Interviewer: The target is the mitochondrial ATP synthase gamma subunit of Arabidopsis thaliana: ISTQVVRNRMKSVKNIQKITKAMKMVAASKLRAVQGRAENSRGLWQPFTALLGDNPSIDVKKSVVVTLSSDKGLCGGINSTVVKVSRALYKLNAGPEKEVQFVIVGEKAKAIMFRDSKNDIVLSVTELNKNPLNYAQVSVLADDILKNVEFDALRIVYNKFHSVVAFLPTVSTVLSPEIIEKESEIGGKLGELDSYEIEGGETKGEILQNLAEFQFSCVMFNAVLENACSEMGARMSAMDSSSRNAGEMLDRLTLTYNRTRQASITTELIEIISGASALEAAK

The starting nanobody is: EVQLVESGGGVVQPGRSLRLSCAASGFTFSRYAMHWVRQAPGKGLEWIGNIYYSGSTFYNPSLKSLVTISRDDSTNTLYLQMNSLRAEDTAIYYCARLPKYYSWSGTRLSFDYWGKGTLVTVSS

In silico complex, binder last:
């Protein structure tokens, strides 16, 4: 192996190290920009959940699984995890009189699930994170889902952010207004709304619809933010590992280069000495 | 080519009923949720409701008691039945289709295909 081949490989590894360090720093910056908003949004919908219920085991005829994933890779197991959970939810909720459909957000889960689940996909949206996320943009997506997808229960699958080294696969359940109303009549928490005098022209059903839509928007907003944080954290970890591996490879190549260079110098010196000796002998 | 053609509009007296039709071609009609939307003179678009490919419907709560959406997948036709019409129901009525797969571009609720509309005028 020549010193030039080793030197060329060292240059390539240095470039890889530089690129992965830059990608780590970009991911870190993006994480800092969104982390506080994700944490603050966790409590946004708690009062609505207390009022409207959150029975995740409720047996319904039509379940829709909303699978949140990234558009870009190199983020560890973020995307494979939500696909596995989504498939598990499909198996738990599907049956002879039960239907399960998927709504997919993000290119990575779409690519994985398109191979074997495309007949069950009712809606797929990519590039949501291309611009900075805000409530207004996520609420438009929520409205698209409500207007295009029929459901009794939505199961939102995402990675809740814990740290740059940990994310928690999470399922949040949102019920349709019809299911919420049905549960309240049987003995649910909404009986207190019946005791309130409704001013104006709105019915109880219209109020429930508005509250459920707002709940869904808030849950989606938190879930999208959480998953974005988990994506950035996982990407930081992946890039850190790649940069460290490149550094270790560079160290090994440096040793090989020095060893190869010393051997070449030694060989050249022996040839010079040998050539000089041959010239003297010929004399 | 996707085409949606509305028909059935015209002048109608208050309190009467009217049925609009939307003929669809160029796509597998039975696989799409379909929507009705209207635009009153000088106002923005108002979503009326949809019908899922299962036949189930979802309506704008403010219009729920006044409208019925149905579909006939054998003739690729979408219908809007309107009852007890009032002057405020005067508008151009459109049928529309949402995309099943799309890239987020910052666009609001984007129907990818619209009909040309049919004018309904409610007056004495």
């Amino acid at each position: 192996i020549s010193t030039q081949v080793v030197r060329n490989r060292m240059k390539s590894v240095k470039n890889i190290q530089k690129i992965t360090k830059a990608m780590k720093m970009v991911a870190a910056s993006k994480l800092r920009a969104v982390q506080g908003r994700a944490e603050n949004s966790r409590g946004l919908w708690q009062p609505f959940t207390a009022l409207l219920g959150d029975n995740p085991s409720i047996d319904v005829k039509k379940s829709v699984v909303v699978t949140l994933s990234s558009d870009k890779g190199l983020c560890g197991g973020i995307n494979s995890t939500v696909v596995k959970v989504s498939r598990a939810l499909y198996k738990l909720n599907a049956g002879p009189e039960k239907e399960v459909q998927f709504v997919i957000v993000g290119e990575k889960a779409k690519a994985i699930m398109f191979r074997d689940s495309k007949n069950d996909i009712v809606l797929s949206v990519t590039e949501l994170n291309k611009n900075p996320l805000n409530y207004a943009q996520v609420s438009v997506l929520a409205d698209d889902i409500l207007k295009n997808v029929e459901f009794d229960a939505l199961r939102i699958v995402y990675n809740k952010f814990h740290s740059v080294v940990a994310f928690l696969p999470t399922v949040s359940t949102v019920l349709s207004p019809e299911i919420i109303e049905k549960e309240s009549e049987i003995g649910g928490k909404l009986g207190e709304l019946d005791s309130y005098e409704i001013e104006g022209g709105e019915t109880k059903g219209e109020i429930l619809q508005n509250l459920a839509e707002f709940q869904f928007s808030c849950v989606m907003f938190n879930a999208v933010l959480e998953n974005a944080c988990s994506e950035m954290g996982a990407r930081m970890s992946a890039m850190d590992s790649s940069s460290r591996n490149a550094g270790e490879m560079l160290d090994r190549l440096t040793l090989t280069y020095n060893r190869t260079r010393q051997a070449s110098i030694t060989t050249e010196l022996i040839e010079i000495i040998s050539g000089a000796s041959a010239l003297e002998a010929a004399k | 080519e996707v085409q949606l053609v509305e028909s059935g509009g015209g002048v109608v007296q208050p309190g009467r009923s009217l049925r609009l039709s939307c003929a669809a071609s160029g796509f597998t009609f039975s696989r799409y949720a379909m929507h009705w939307v209207r635009q009153a003179p000088g106002k923005g678009l108002e979503w009326i409701g949809n019908i899922y490919y299962s036949g189930s419907t979802f309506y704008n709560p403010s219009l729920k008691s006044l409208v019925t959406i149905s579909r006939d997948d054998s003739t690729n036709t979408l219908y809007l039945q309107m009852n007890s019409l009032r002057a405020e129901d005067t508008a151009i009525y459109y049928c529309a289709r949402l995309p099943k797969y799309y890239s987020w571009s910052g666009t609001r609720l984007s129907f990818d295909y619209w009909g040309k509309g049919t004018l309904v005028t409610v007056s004495s």

Where do they meet?

Designer: Every structure and binding effect here is computed, not measured. Numbering is sequential along each chain, without an antibody scheme. The binder's CDR3 pairs backbone to backbone with target strand residues Ser124 and Thr126, and its Trp104 rests on a largely hydrophobic patch around target Leu141. CDR2 meets target Lys147 through Glu150. Each mutant is built on and compared with the reference, the best design so far.

Interviewer: What do Y101E and T107W do?

Designer: In CDR3, Tyr101 lies against target Phe114 and Ser124, while Thr107 grazes target Val140. The mutant ranks lower and has no reliable pose. Trading an aromatic partner of Phe114 for a charge may hurt, but so may the bulky tryptophan.

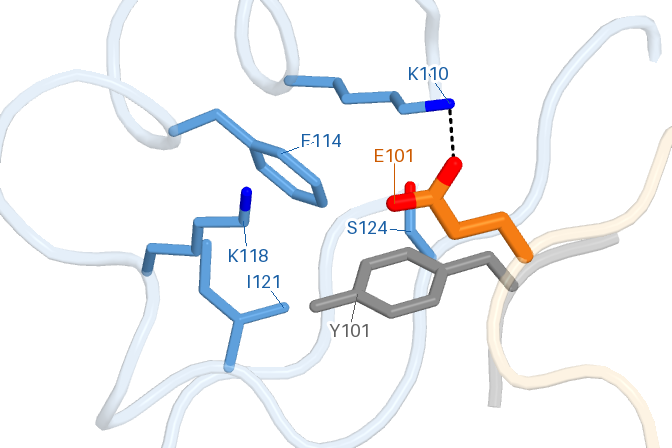
Y101E with target Lys110, Phe114 and Ser124, showing the old side chain in gray, the new in orange and target residues in blue. In every panel, a dashed line is a polar contact in that particular model; the discussion ignores those that don't recur across predictions.

Interviewer: And R31D with N50Y?

Designer: Arg31 in CDR1 has no stable contact, and Asn50 in CDR2 hydrogen-bonds to the target's Lys147 backbone. Predicted affinity increases, making this the reference. Both new residues touch the target only lightly, but binder Tyr52 gains a hydrogen bond to the target's Glu150 backbone, and binder Arg108 settles against target Asp143. The benefit may be indirect.

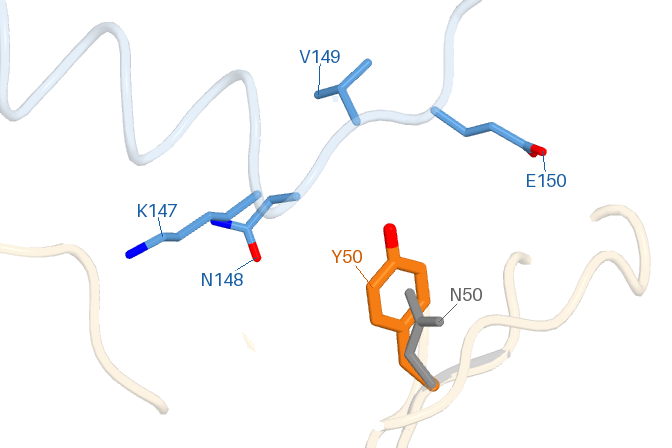
N50Y with target Lys147 through Glu150.

Interviewer: What about Y50N, Y52W and R97K?

Designer: Binder Tyr50 skims target residues 147 to 150, binder Tyr52 bonds to the backbone of target Asn148 and Glu150, and Arg97 in CDR3 has no steady partner. The mutant ranks far worse, with no trustworthy pose. Tryptophan may be too large at 52, though that replacement is not isolated.

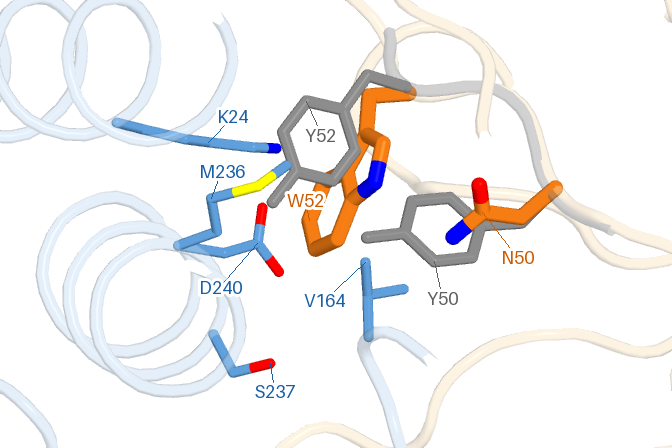
Y52W and Y50N with target Lys24, Val164, Met236 and Asp240.

Interviewer: Suppose Y50N comes with Y53H?

Designer: Near the lightly engaged Tyr50, CDR2's Tyr53 hydrogen-bonds to target Gln101 and leans on target Val122. This pair is predicted to bind far worse. No dependable pose emerges, so blaming the lost tyrosine contacts is only a guess.

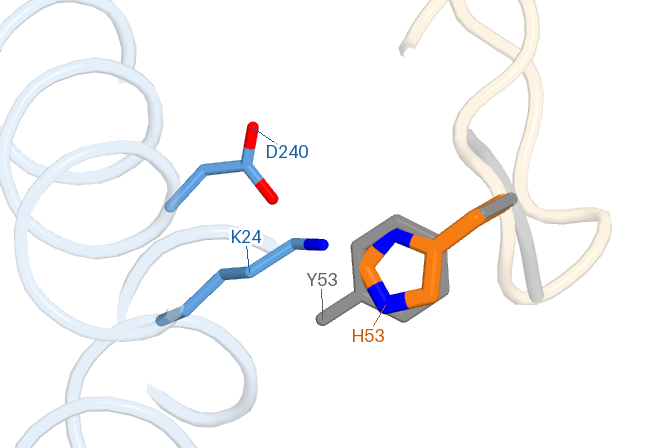
Y53H with target Lys24 and Asp240.

Interviewer: How do Y50N, Y102F and S103T fare?

Designer: Besides Tyr50, these alter CDR3's Tyr102, which pairs with target Ser124 and Thr126, and Ser103, which brushes target Thr126 and Glu127. The mutant ranks slightly lower. Binder Asn50 regains its backbone bond, but the pose shifts and Phe102 pairs with target Val122 and Ser124. That altered strand register may fit less well.

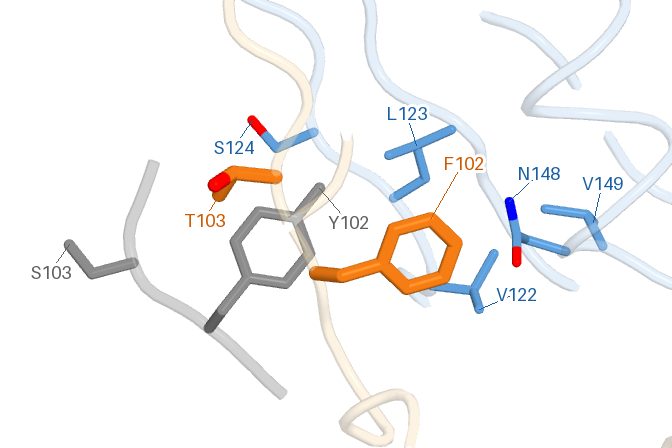
Y102F and S103T with target Val122, Leu123, Ser124 and Asn148.

Interviewer: And Y50N with S54K?

Designer: Like Tyr50, CDR2's Ser54 makes only glancing contact, in its case with target Glu99. Predicted affinity is about unchanged, and the reference stays. Lys54 forms a salt bridge with Glu99, while binder Arg108 loses one with target Asp143, so gains and losses may cancel.

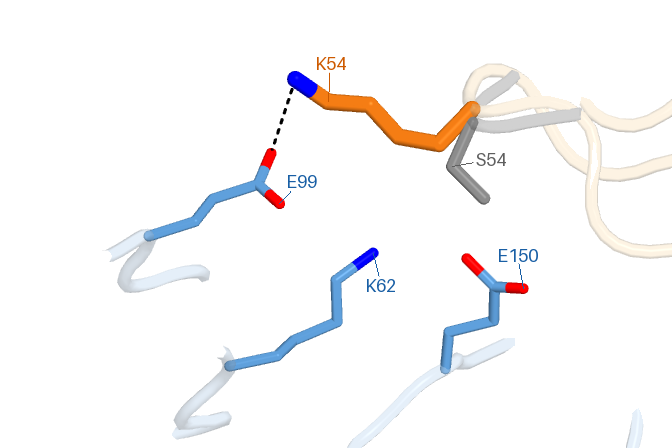
S54K with target Lys62, Glu99 and Glu150.

Interviewer: What happens with Y50N, L98V and P99T?

Designer: Tyr50 again gives up its light contacts. In CDR3, Leu98 rests on target Asn148 and Pro99 grazes target Leu123. The mutant underperforms heavily in silico and cannot be placed confidently. Losing proline's rigidity while adding two beta-branched residues could reshape the loop.

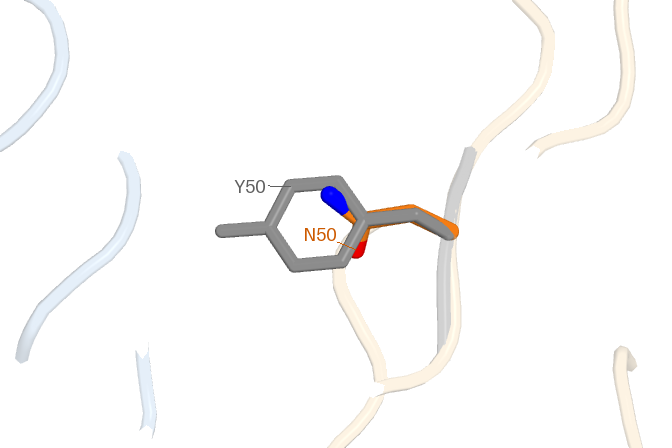
Y50N, with no target residue near enough to draw.

Interviewer: What about A33T and L98F?

Designer: Ala33 in CDR1 has no lasting contact, while binder Leu98 touches target Asn148. The mutant is predicted to bind better and becomes the reference. Thr33 hydrogen-bonds to Asn148's backbone, Phe98 spans target Leu123, Asp144 and Asn148, and binder His35 also gains a bond to Asn148. Together the larger side chains probably enclose that residue more snugly.

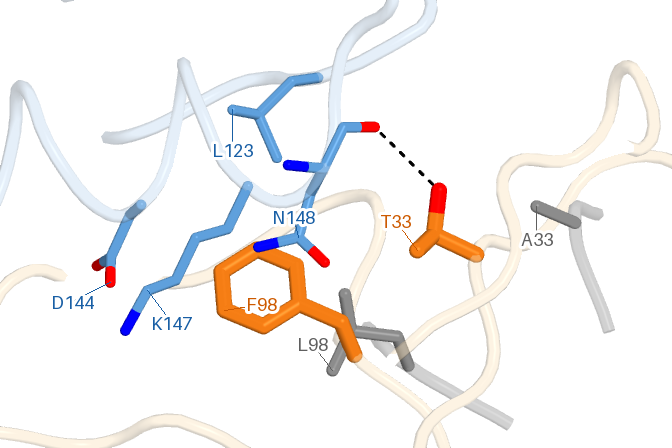
L98F and A33T with target Leu123, Asp144, Lys147 and Asn148.

Interviewer: And Y102F with S103Q?

Designer: Binder Tyr102 pairs with the strand and here hydrogen-bonds to target Asp144, while binder Ser103 bonds to target Thr126. Predicted affinity decreases sharply, leaving no credible pose. Phenylalanine lacks the hydroxyl for Asp144. That bond was absent from the reference for the earlier, milder Y102F mutant, which could explain the difference, as could the glutamine.

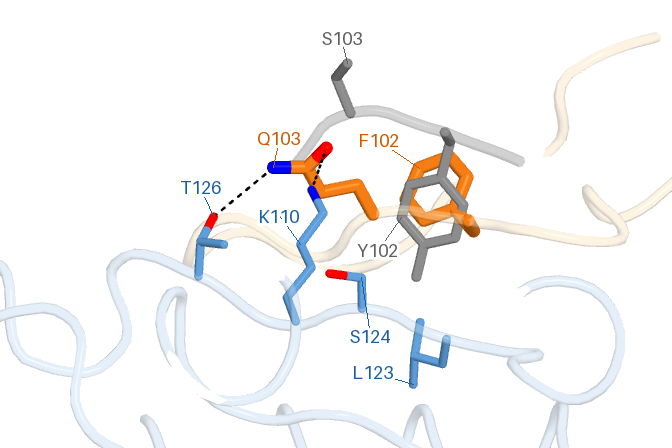
Y102F and S103Q with target Lys110, Leu123, Ser124 and Thr126.

Interviewer: How about T33Q, Y50N and Y113V?

Designer: Binder Thr33 bonds to target Asn148, binder Tyr50 now lies on target Lys147, and CDR3's Tyr113 has no regular contact. The mutant ranks worse. Gln33 scarcely reaches Asn148, the other new residues hold no contact, and binder His35 loses its bond. The fit around Asn148 seems to loosen.

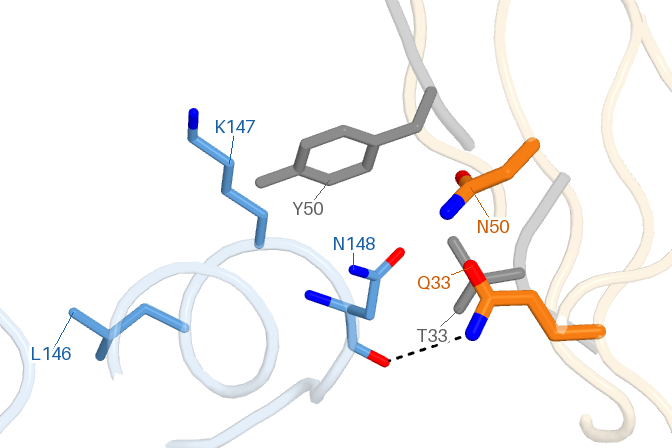
T33Q and Y50N with target Leu146, Lys147 and Asn148.

Interviewer: What do T33W, Y50N and F98L give?

Designer: Binder Thr33 and Phe98 both contact target Asn148, with Tyr50 on neighboring Lys147. The mutant ranks far lower, without a reliable pose. Tryptophan may crowd a spot that suits threonine, while leucine presumably surrenders the ring's wider packing.

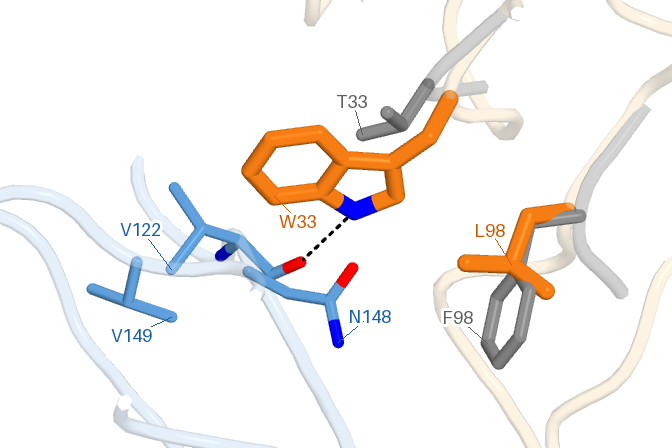
T33W and F98L with target Val122, Asn148 and Val149.

Interviewer: And Y50N, Y53H, S56R and L109E together?

Designer: In CDR2, Tyr50 touches target Lys147, Tyr53 bonds to target Gln101 and Glu150, and Ser56 also bonds to Glu150. CDR3's Leu109 has no steady partner. The mutant outperforms the reference in silico and replaces it. Arg56 forms salt bridges with target Glu150 and Glu178. Asn50 bonds to Lys147's backbone, and binder Trp47 and Phe58 close against that lysine. His53 makes faint contact, and Glu109 nothing stable. No single replacement earns the credit, and since Y50N with Y53H fared badly before, context appears to matter.

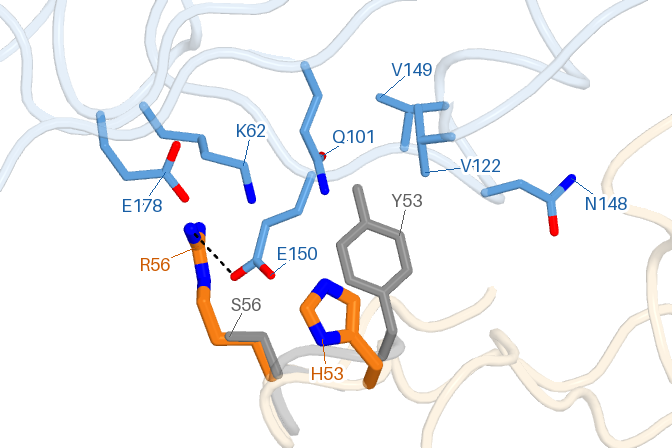
Y53H and S56R with target Lys62, Gln101, Glu150 and Glu178.

Interviewer: What about H35W and R108M?

Designer: CDR1's His35 bonds to target Asn148. CDR3's Arg108 lies on target Val140 and forms a salt bridge with target Asp143, though close to the target's positive Lys147. Predicted affinity decreases. Trp35 keeps the bond and adds packing, while Met108 retains only Val140, and binder Trp104 loses target Gln137. The missing salt bridge may outweigh any relief from repulsion, or tryptophan may disturb the fit.

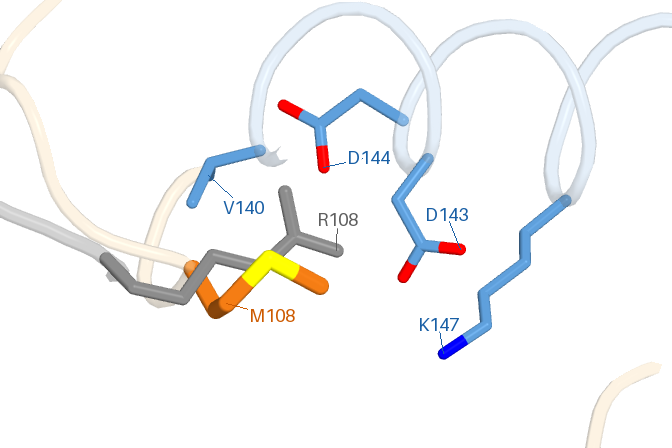
R108M with target Val140, Asp143, Asp144 and Lys147.

Interviewer: And R56S with S110P?

Designer: Binder Arg56 bridges target Glu150 and Glu178, and CDR3's Ser110 brushes target Asp144. The mutant ranks about level, so the reference stands. Ser56 hydrogen-bonds to Glu150, and Pro110 has no stable contact. This suggests that Arg56's salt bridges are dispensable.

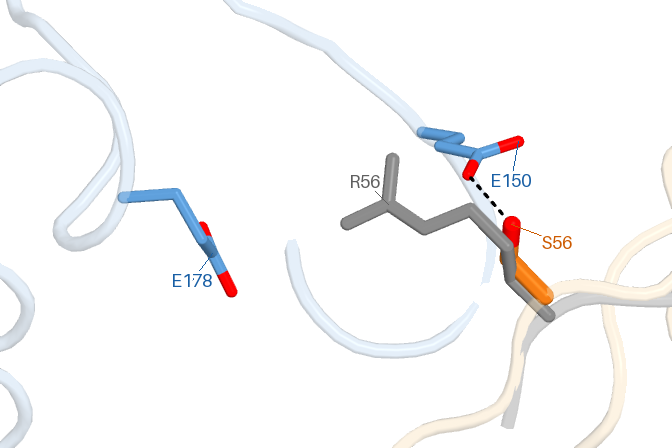
R56S with target Glu150 and Glu178.

Interviewer: Which design ranks highest overall?

Designer: The one carrying R31D, A33T, Y53H, S56R, L98F and L109E: EVQLVESGGGVVQPGRSLRLSCAASGFTFSDYTMHWVRQAPGKGLEWIGNIYHSGRTFYNPSLKSLVTISRDDSTNTLYLQMNSLRAEDTAIYYCARFPKYYSWSGTRESFDYWGKGTLVTVSS

It is predicted to bind far better than the start, with moderate confidence in the modelled interface.

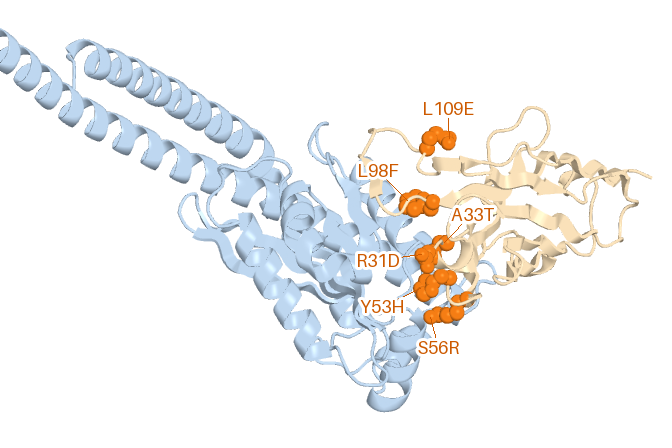
The final complex, with the target pale blue, the binder pale orange and side chains differing from the start as orange spheres.

Interviewer: What does this target want from a binder?

Designer: The predictions favor a CDR3 that pairs with the target strand, with aromatic Tyr101 against target Phe114, Tyr102 offering a hydroxyl to target Asp144, and Trp104 covering the hydrophobic patch. Around target Asn148, they favor small, polar Thr33, hydrogen-bonding His35 and the rings of Tyr52 and Phe98. Positive Arg108 suits target Asp143, and either serine or arginine at binder position 56 serves target Glu150. Position 50 takes asparagine or tyrosine, depending on context.

They disfavor mutants with bulkier residues at binder positions 33, 35 or 52, no charge at 108, or replacements at 99 and 101 to 103. Those replacements all come in combinations, so each warning remains an inference.